# Reading a minibinder's interface with a KTSC domain-containing protein

Target sequence: MNDENTRAPEGQTPARPDIALFPVESNQVKAIGYDSATETLAMQFKHGAGAIYHYPGVTKELHEALMAAESIGKFFGKHIKPLPFTKYAPEPVAETAQQAEEAA

Starting binder, 94 residues: SLEEEIEREARRVAERVIRREQEKIRGLMSPEQRREVRERAERIGERMIRERVVPELLKLARISPGSYRQFLEAFELYMRRIFVRVARKIARAQ

Computed backbone of the complex, before any changes:
Amino acid sequence: MNDENTRAPEGQTPARPDIALFPVESNQVKAIGYDSATETLAMQFKHGAGAIYHYPGVTKELHEALMAAESIGKFFGKHIKPLPFTKYAPEPVAETAQQAEEAA
Amino acid sequence: SLEEEIEREARRVAERVIRREQEKIRGLMSPEQRREVRERAERIGERMIRERVVPELLKLARISPGSYRQFLEAFELYMRRIFVRVARKIARAQ
Repeated sequence: MNDENTRAPEGQTPARPDIALFPVESNQVKAIGYDSATETLAMQFKHGAGAIYHYPGVTKELHEALMAAESIGKFFGKHIKPLPFTKYAPEPVAETAQQAEEAA
Repeated sequence: SLEEEIEREARRVAERVIRREQEKIRGLMSPEQRREVRERAERIGERMIRERVVPELLKLARISPGSYRQFLEAFELYMRRIFVRVARKIARAQ
């Protein structure tokens, strides 16, 4: 799927890897997940349409530091935001009707 | 049942975190404050276990042991963070 522009499917856009998101208490961040096998951090923000971002190259130690930070949002802005990422469409809404349709 | 086993495992994780974090605040807060922190963290943890952790782990148990363990590790980090935030709030209300 085109990430910022409209897309359709994107047969060329692979399905988002399934990284289970865990809710966090933050003014900016809704949920965070981590896949240590691929060293990929998944993050969903409270604002906007709820897009999900994957940050490859996040070590387990960096993920643990993020989760221990006094401010998840400040830590994200300083240490994670500058890293390369892939943006995916919001999962919950698409997971209901739209996502199931596209996955079929 | 598998659901009951998963729930017990998640509770053991939360209890371990809470015990470990309580030792860290022993000299910083009164016994009554520490009890209040523990009880509040336990209530938050119990809700999270029922509403999010058990349902997700039931799904992951059928798919991937690695993903199951990773989600439990995420829950452990969540509990630590919640404990610290609750302790900070209670200390400031003193």

The site on this KTSC domain-containing protein includes a loop from D18 to E25, strand residues Y34 and D35, and a largely helical stretch from H63 to I72. The binder meets it mainly through helix 3, with help from helix 2. All structures and binding effects here are computed, not measured. Each variant is made from the best design so far, the incumbent, and compared with it.

## G to R at position 66

Binder G66, in helix 3, has no steady target contact. What does arginine here mean for binding?

Predicted binding is enhanced, and R66 is carried forward. It forms a salt bridge with target D35, a likely source of the gain. The binder also shifts, gaining a hydrogen bond from Q70 to the target's A20 backbone and losing, among other contacts, R85's salt bridge with target E25.

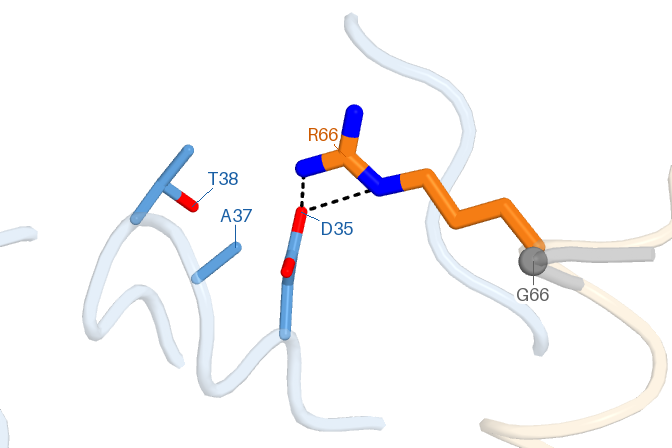
G to R at position 66 near target D35, A37 and T38, with the old residue gray, the new one orange and the target blue. The close-ups each come from a single predicted structure, whose polar contacts are dashed; the description keeps to bonds found in a majority of the models.

## S to Y at position 64

Binder S64 sits in a loop, without steady target contact. Does tyrosine strengthen binding?

Yes, it is predicted to, and Y64 joins the incumbent. It makes no steady contact either, so the benefit may be indirect: binder F71 now reaches target P23, while Y78 meets target V24 and hydrogen-bonds to the E25 backbone.

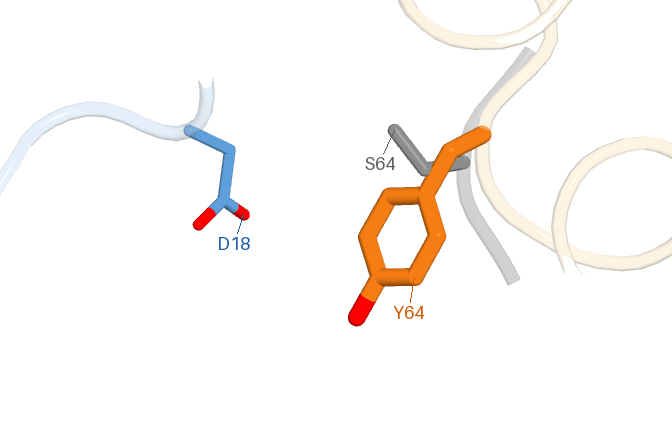
S to Y at position 64, with target D18.

## R to V at position 81

Binder R81, in helix 3, hydrogen-bonds to the backbone of target M67, A69 and E70 and rests against I72. Would you keep a valine variant or drop it?

Drop it; modelled binding suffers. V81 touches target M67 and A68, but its side chain cannot donate hydrogen bonds. Nonpolar contact seems a poor substitute at this stretch of backbone.

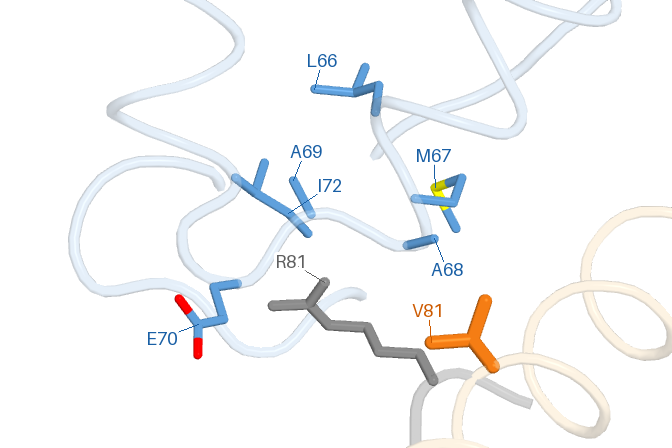
R to V at position 81, with target M67, A68, A69 and E70.

## I to K at position 82

Binder I82, in helix 3, makes no lasting contact with the target. Is the lysine variant a stronger binder?

No, it is predicted to be far weaker. K82 gains a salt bridge with target E25, but contacts with target P23, V24 and E64 disappear. The new charge may disturb packing that is worth more than the ion pair.

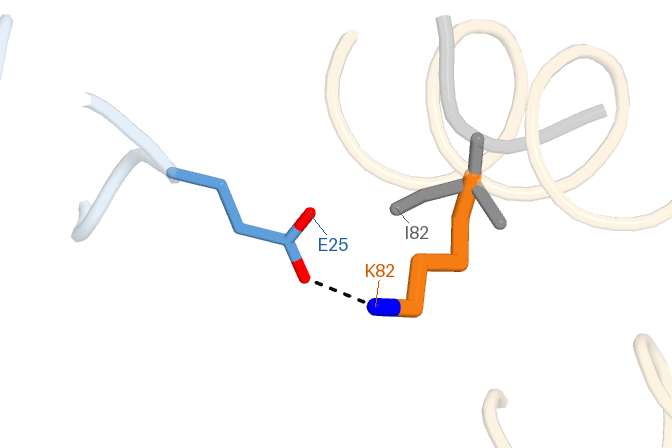
I to K at position 82, with target E25.

## Q to L at position 70

Binder Q70, in helix 3, hydrogen-bonds to the target's A20 backbone and lies against D35. Is leucine enhancing, neutral or detrimental?

Strongly detrimental to computed affinity. The variant has no reliable placement on the target. Leucine is similar in size but lacks glutamine's amide, which suggests that the hydrogen bond helps position the helix.

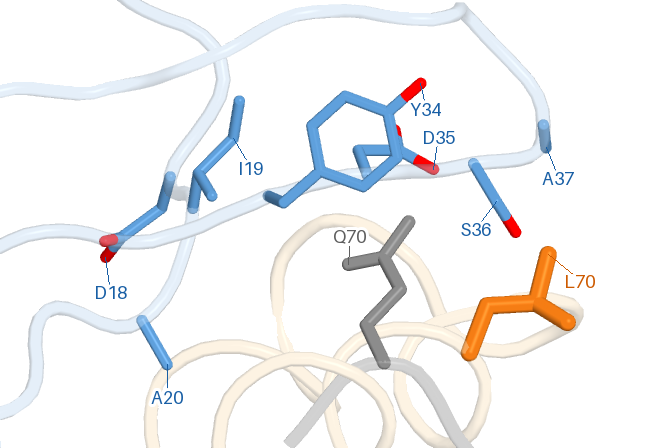
Q to L at position 70, with target I19, A20 and D35.

## S to L at position 67 and I to K at position 82

In helix 3, binder S67 only grazes target D18 and A20, and I82 has no steady partner. With leucine and lysine in their places, does the binder hold on more tightly?

Seemingly not; its predicted grip loosens greatly. It docks differently, with L67 against target E25 and K82 making no steady contact. K82 was already damaging alone, so this variant says little about L67.

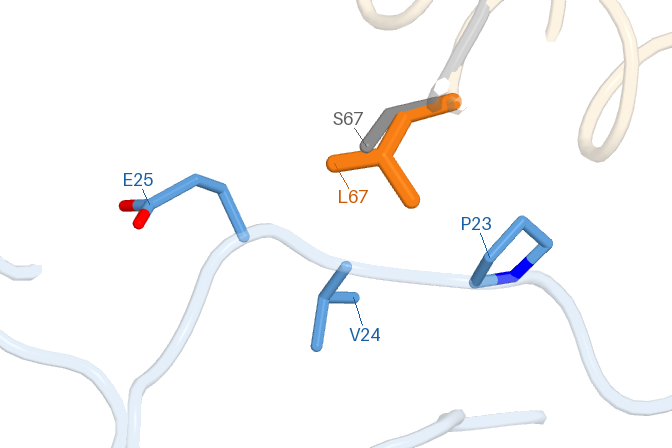
S to L at position 67, overlaid near target P23, V24 and E25.

## L to I at position 77

Binder L77, in helix 3, rests on target E64 and M67. How would you summarise the effect of isoleucine?

Predicted binding is greatly reduced, and no dependable bound arrangement emerges. The two side chains are isomers, so shape is the likely issue: isoleucine branches closer to the backbone and may fit the target helix poorly.

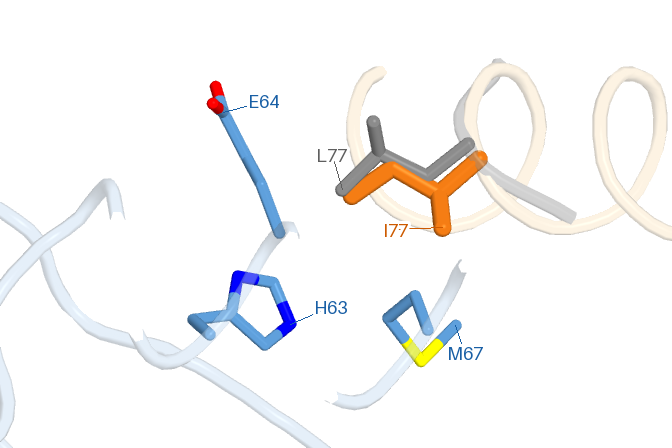
L to I at position 77, overlaid near target H63, E64 and M67.

## R to H at position 85

Binder R85, in helix 3, has no steady target contact in the incumbent. Does histidine strengthen binding?

No, computed binding gets much weaker. H85 just brushes target E25, and the hydrogen bonds from binder Q70 and Y78 to the target backbone are lost. The local contacts do not explain so large an effect.

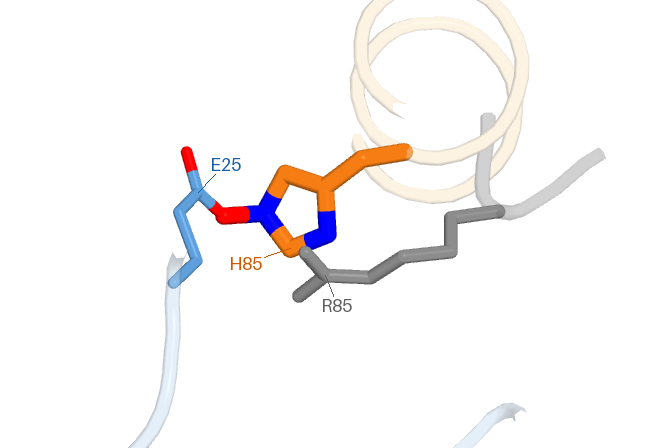
R to H at position 85, with target E25.

## S to V at position 67 and R to E at position 81

Binder S67 skims target D18 and A20, while R81 bonds to the backbone of target M67, A69 and E70. Would you keep a variant with valine at 67 and glutamate at 81?

Drop it; predicted binding suffers badly, leaving no trustworthy pose. Glutamate probably suits neither the backbone carbonyls nor the target's acidic E70, though its effect cannot be separated from the valine's.

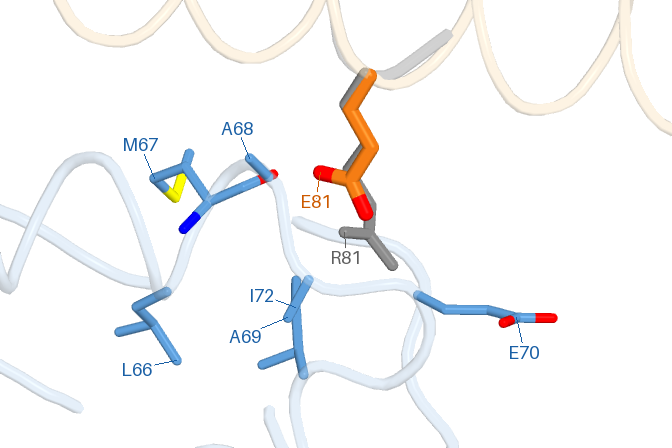
R to E at position 81, overlaid near target M67, A69, E70 and I72.

## F to M at position 71

Binder F71, in helix 3, lies along target A20, L21, F22 and P23. Is the methionine variant a stronger binder?

No, it is expected to be far weaker, and its position on the target is uncertain. A broad, rigid ring probably supports this loop in a way that a slim, flexible chain cannot.

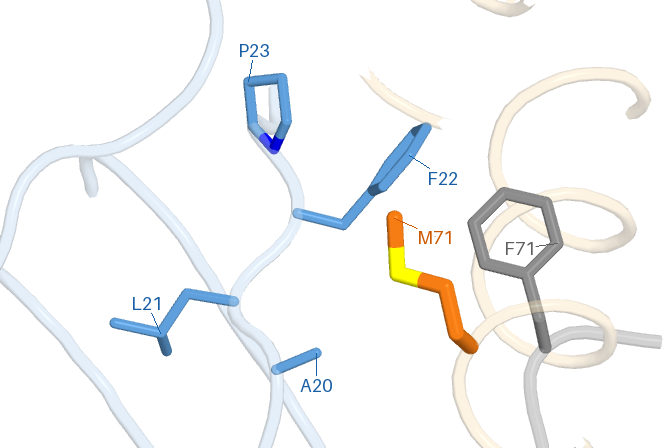
F to M at position 71, with target A20 through P23.

## Q to V at position 70 and Y to V at position 78

Binder Q70 bonds to the target's A20 backbone. Y78, also in helix 3, bonds to the target's E25 backbone and touches F22, V24 and M67. How would you classify valine at both positions?

Severely detrimental in the prediction, with no convincing docking. Valine is short and cannot make either side-chain hydrogen bond, so both changes may contribute.

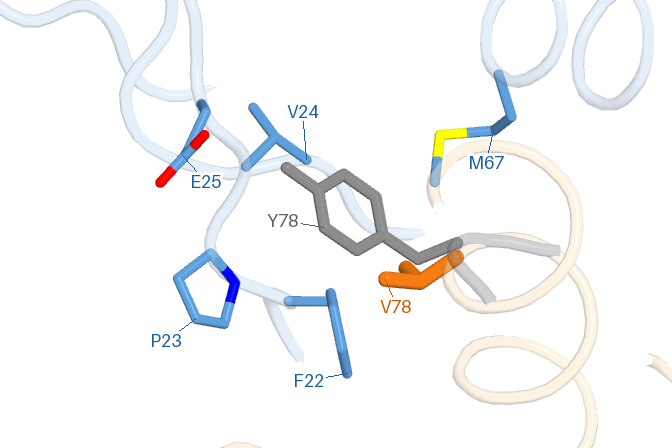
Y to V at position 78, overlaid near target F22, V24, E25 and M67.

## R to N at position 81

Binder R81 reaches the backbone of target M67, A69 and E70 and leans on I72. Does an asparagine variant hold on more tightly?

Seemingly not; its modelled grip is far looser. The binder sits differently, and N81 touches only target M67. Together with the valine result, this suggests that the site needs both arginine's reach and its hydrogen-bond donors.

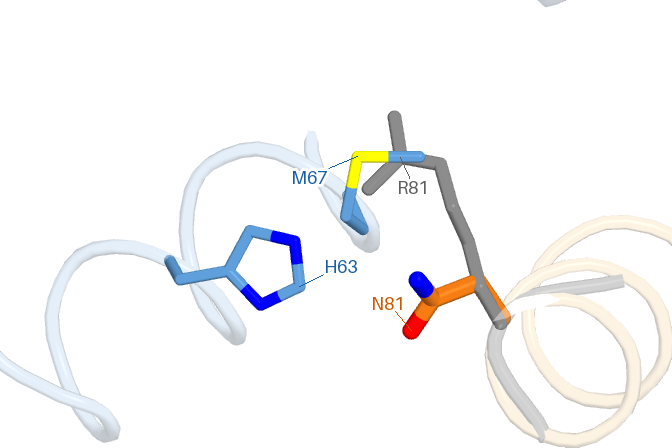
R to N at position 81, overlaid near target H63 and M67.

## Y to S at position 64 and S to L at position 67

Binder Y64 has no steady target contact, and S67 scarcely meets target D18 and A20. What follows from restoring serine at 64 and placing leucine at 67?

Predicted binding is greatly enhanced, and both changes are carried forward. S64 has no steady contact, while L67 settles against target D18, I19 and A20, probably filling space that serine leaves open. Leucine earns the credit, since it alone distinguishes this variant from the lower-ranked earlier incumbent with R66 and S64.

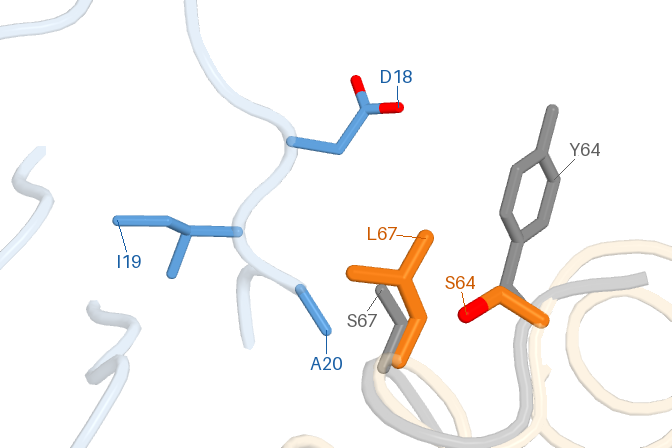
S to L at position 67 and Y to S at position 64, with target D18, I19 and A20.

## F to M at position 75

Binder F75, in helix 3, touches target F22. Does methionine strengthen binding?

No, predicted binding stays about the same, and the incumbent keeps F75. M75 still meets target F22, as binder V53 now does too. This contact apparently does not require an aromatic ring.

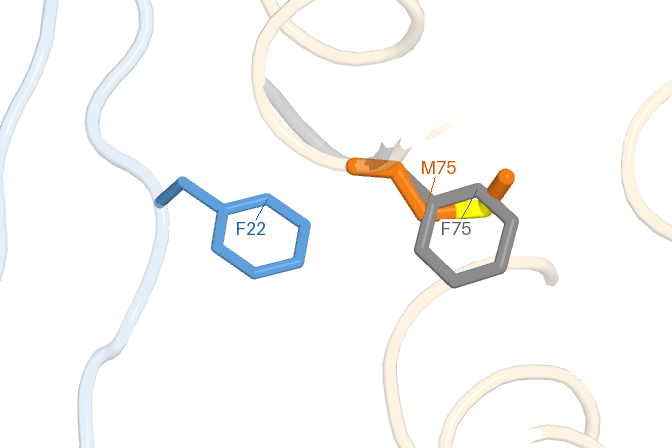
F to M at position 75, with target F22.

## F to W at position 75 and R to Y at position 80

Binder F75 rests against target F22, while R80, in the same helix, has no steady target contact. Would you keep tryptophan at 75 with tyrosine at 80?

Drop the pair; computed binding suffers. W75 retains target F22 and Y80 reaches target A68, but binder Y78 loses target M67, and R81 loses its bond to the target's E70 backbone. The larger rings may unsettle these neighbours, though neither change is tested alone.

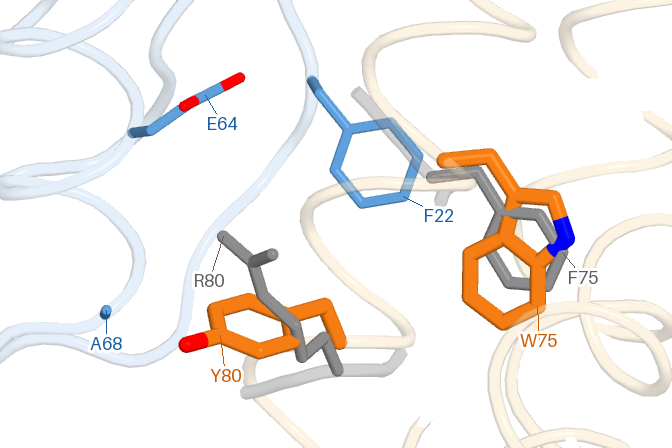
F to W at position 75 and R to Y at position 80, with target F22, E64 and A68.

## Y to F at position 78

Binder Y78 contacts target F22, V24 and M67 and bonds to the E25 backbone. Is the phenylalanine variant a stronger binder?

No, it is predicted to be weaker. Of those partners, F78 keeps only F22. Tyrosine's hydroxyl probably both supplies the hydrogen bond and holds the ring where it packs best.

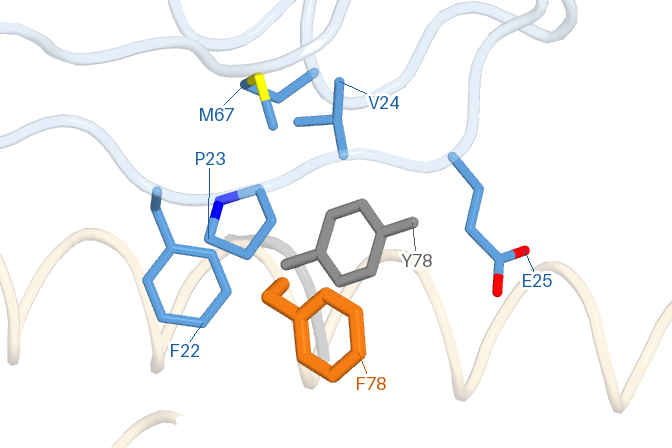
Y to F at position 78, with target F22, V24, E25 and M67.

## L to V at position 77 and Y to L at position 78

Binder L77 meets target E64 and M67, while Y78 spans target M67 and the loop around F22. Is valine at 77 with leucine at 78 enhancing, neutral or detrimental?

Strongly detrimental to predicted affinity, with no well-defined complex. Subtler changes at each position already hurt, so both the shorter side chain at 77 and the loss of ring and hydroxyl at 78 may matter.

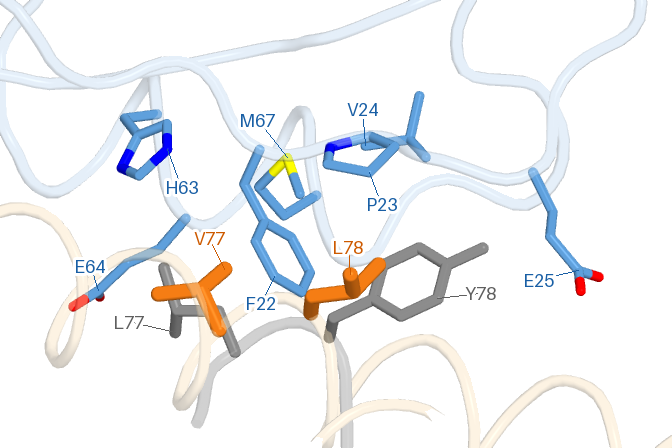
L to V at position 77 and Y to L at position 78, overlaid near target F22, E25, E64 and M67.

## What does this target want from a binder?

The best design overall is: SLEEEIEREARRVAERVIRREQEKIRGLMSPEQRREVRERAERIGERMIRERVVPELLKLARISPRLYRQFLEAFELYMRRIFVRVARKIARAQ

It differs from the start by G to R at position 66 and S to L at position 67. It is predicted to bind far better, with a confidently modelled interface.

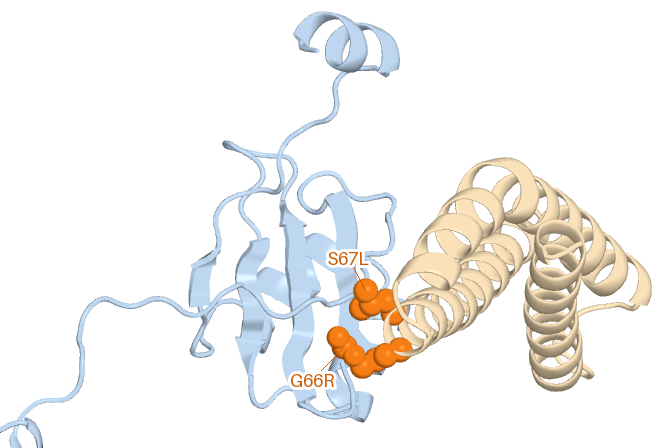
The whole final complex, with the target pale blue, the binder pale orange and the changed side chains, R66 and L67, as orange spheres.

The predictions favor a helix that combines close nonpolar packing with hydrogen bonds to the target's backbone. For packing, they favor leucine at binder position 67 against target D18 to A20, phenylalanine at 71 along target A20 to P23, and leucine at 77 against target E64 and M67. Position 75 accepts phenylalanine or methionine beside target F22.

For polar contacts, they favor arginine at 66 opposite target D35, glutamine at 70 and tyrosine at 78 to bond to the loop's backbone, and arginine at 81 to reach the backbone around target A69. Arginine is also preferred to histidine at 85, where in the final design it bonds to the target's E70 backbone.

They disfavor removing the hydrogen-bonding groups at 70 and 78, shortening 81, replacing the ring at 71, branching near the backbone at 77, and placing lysine at 82, even when it gains a salt bridge.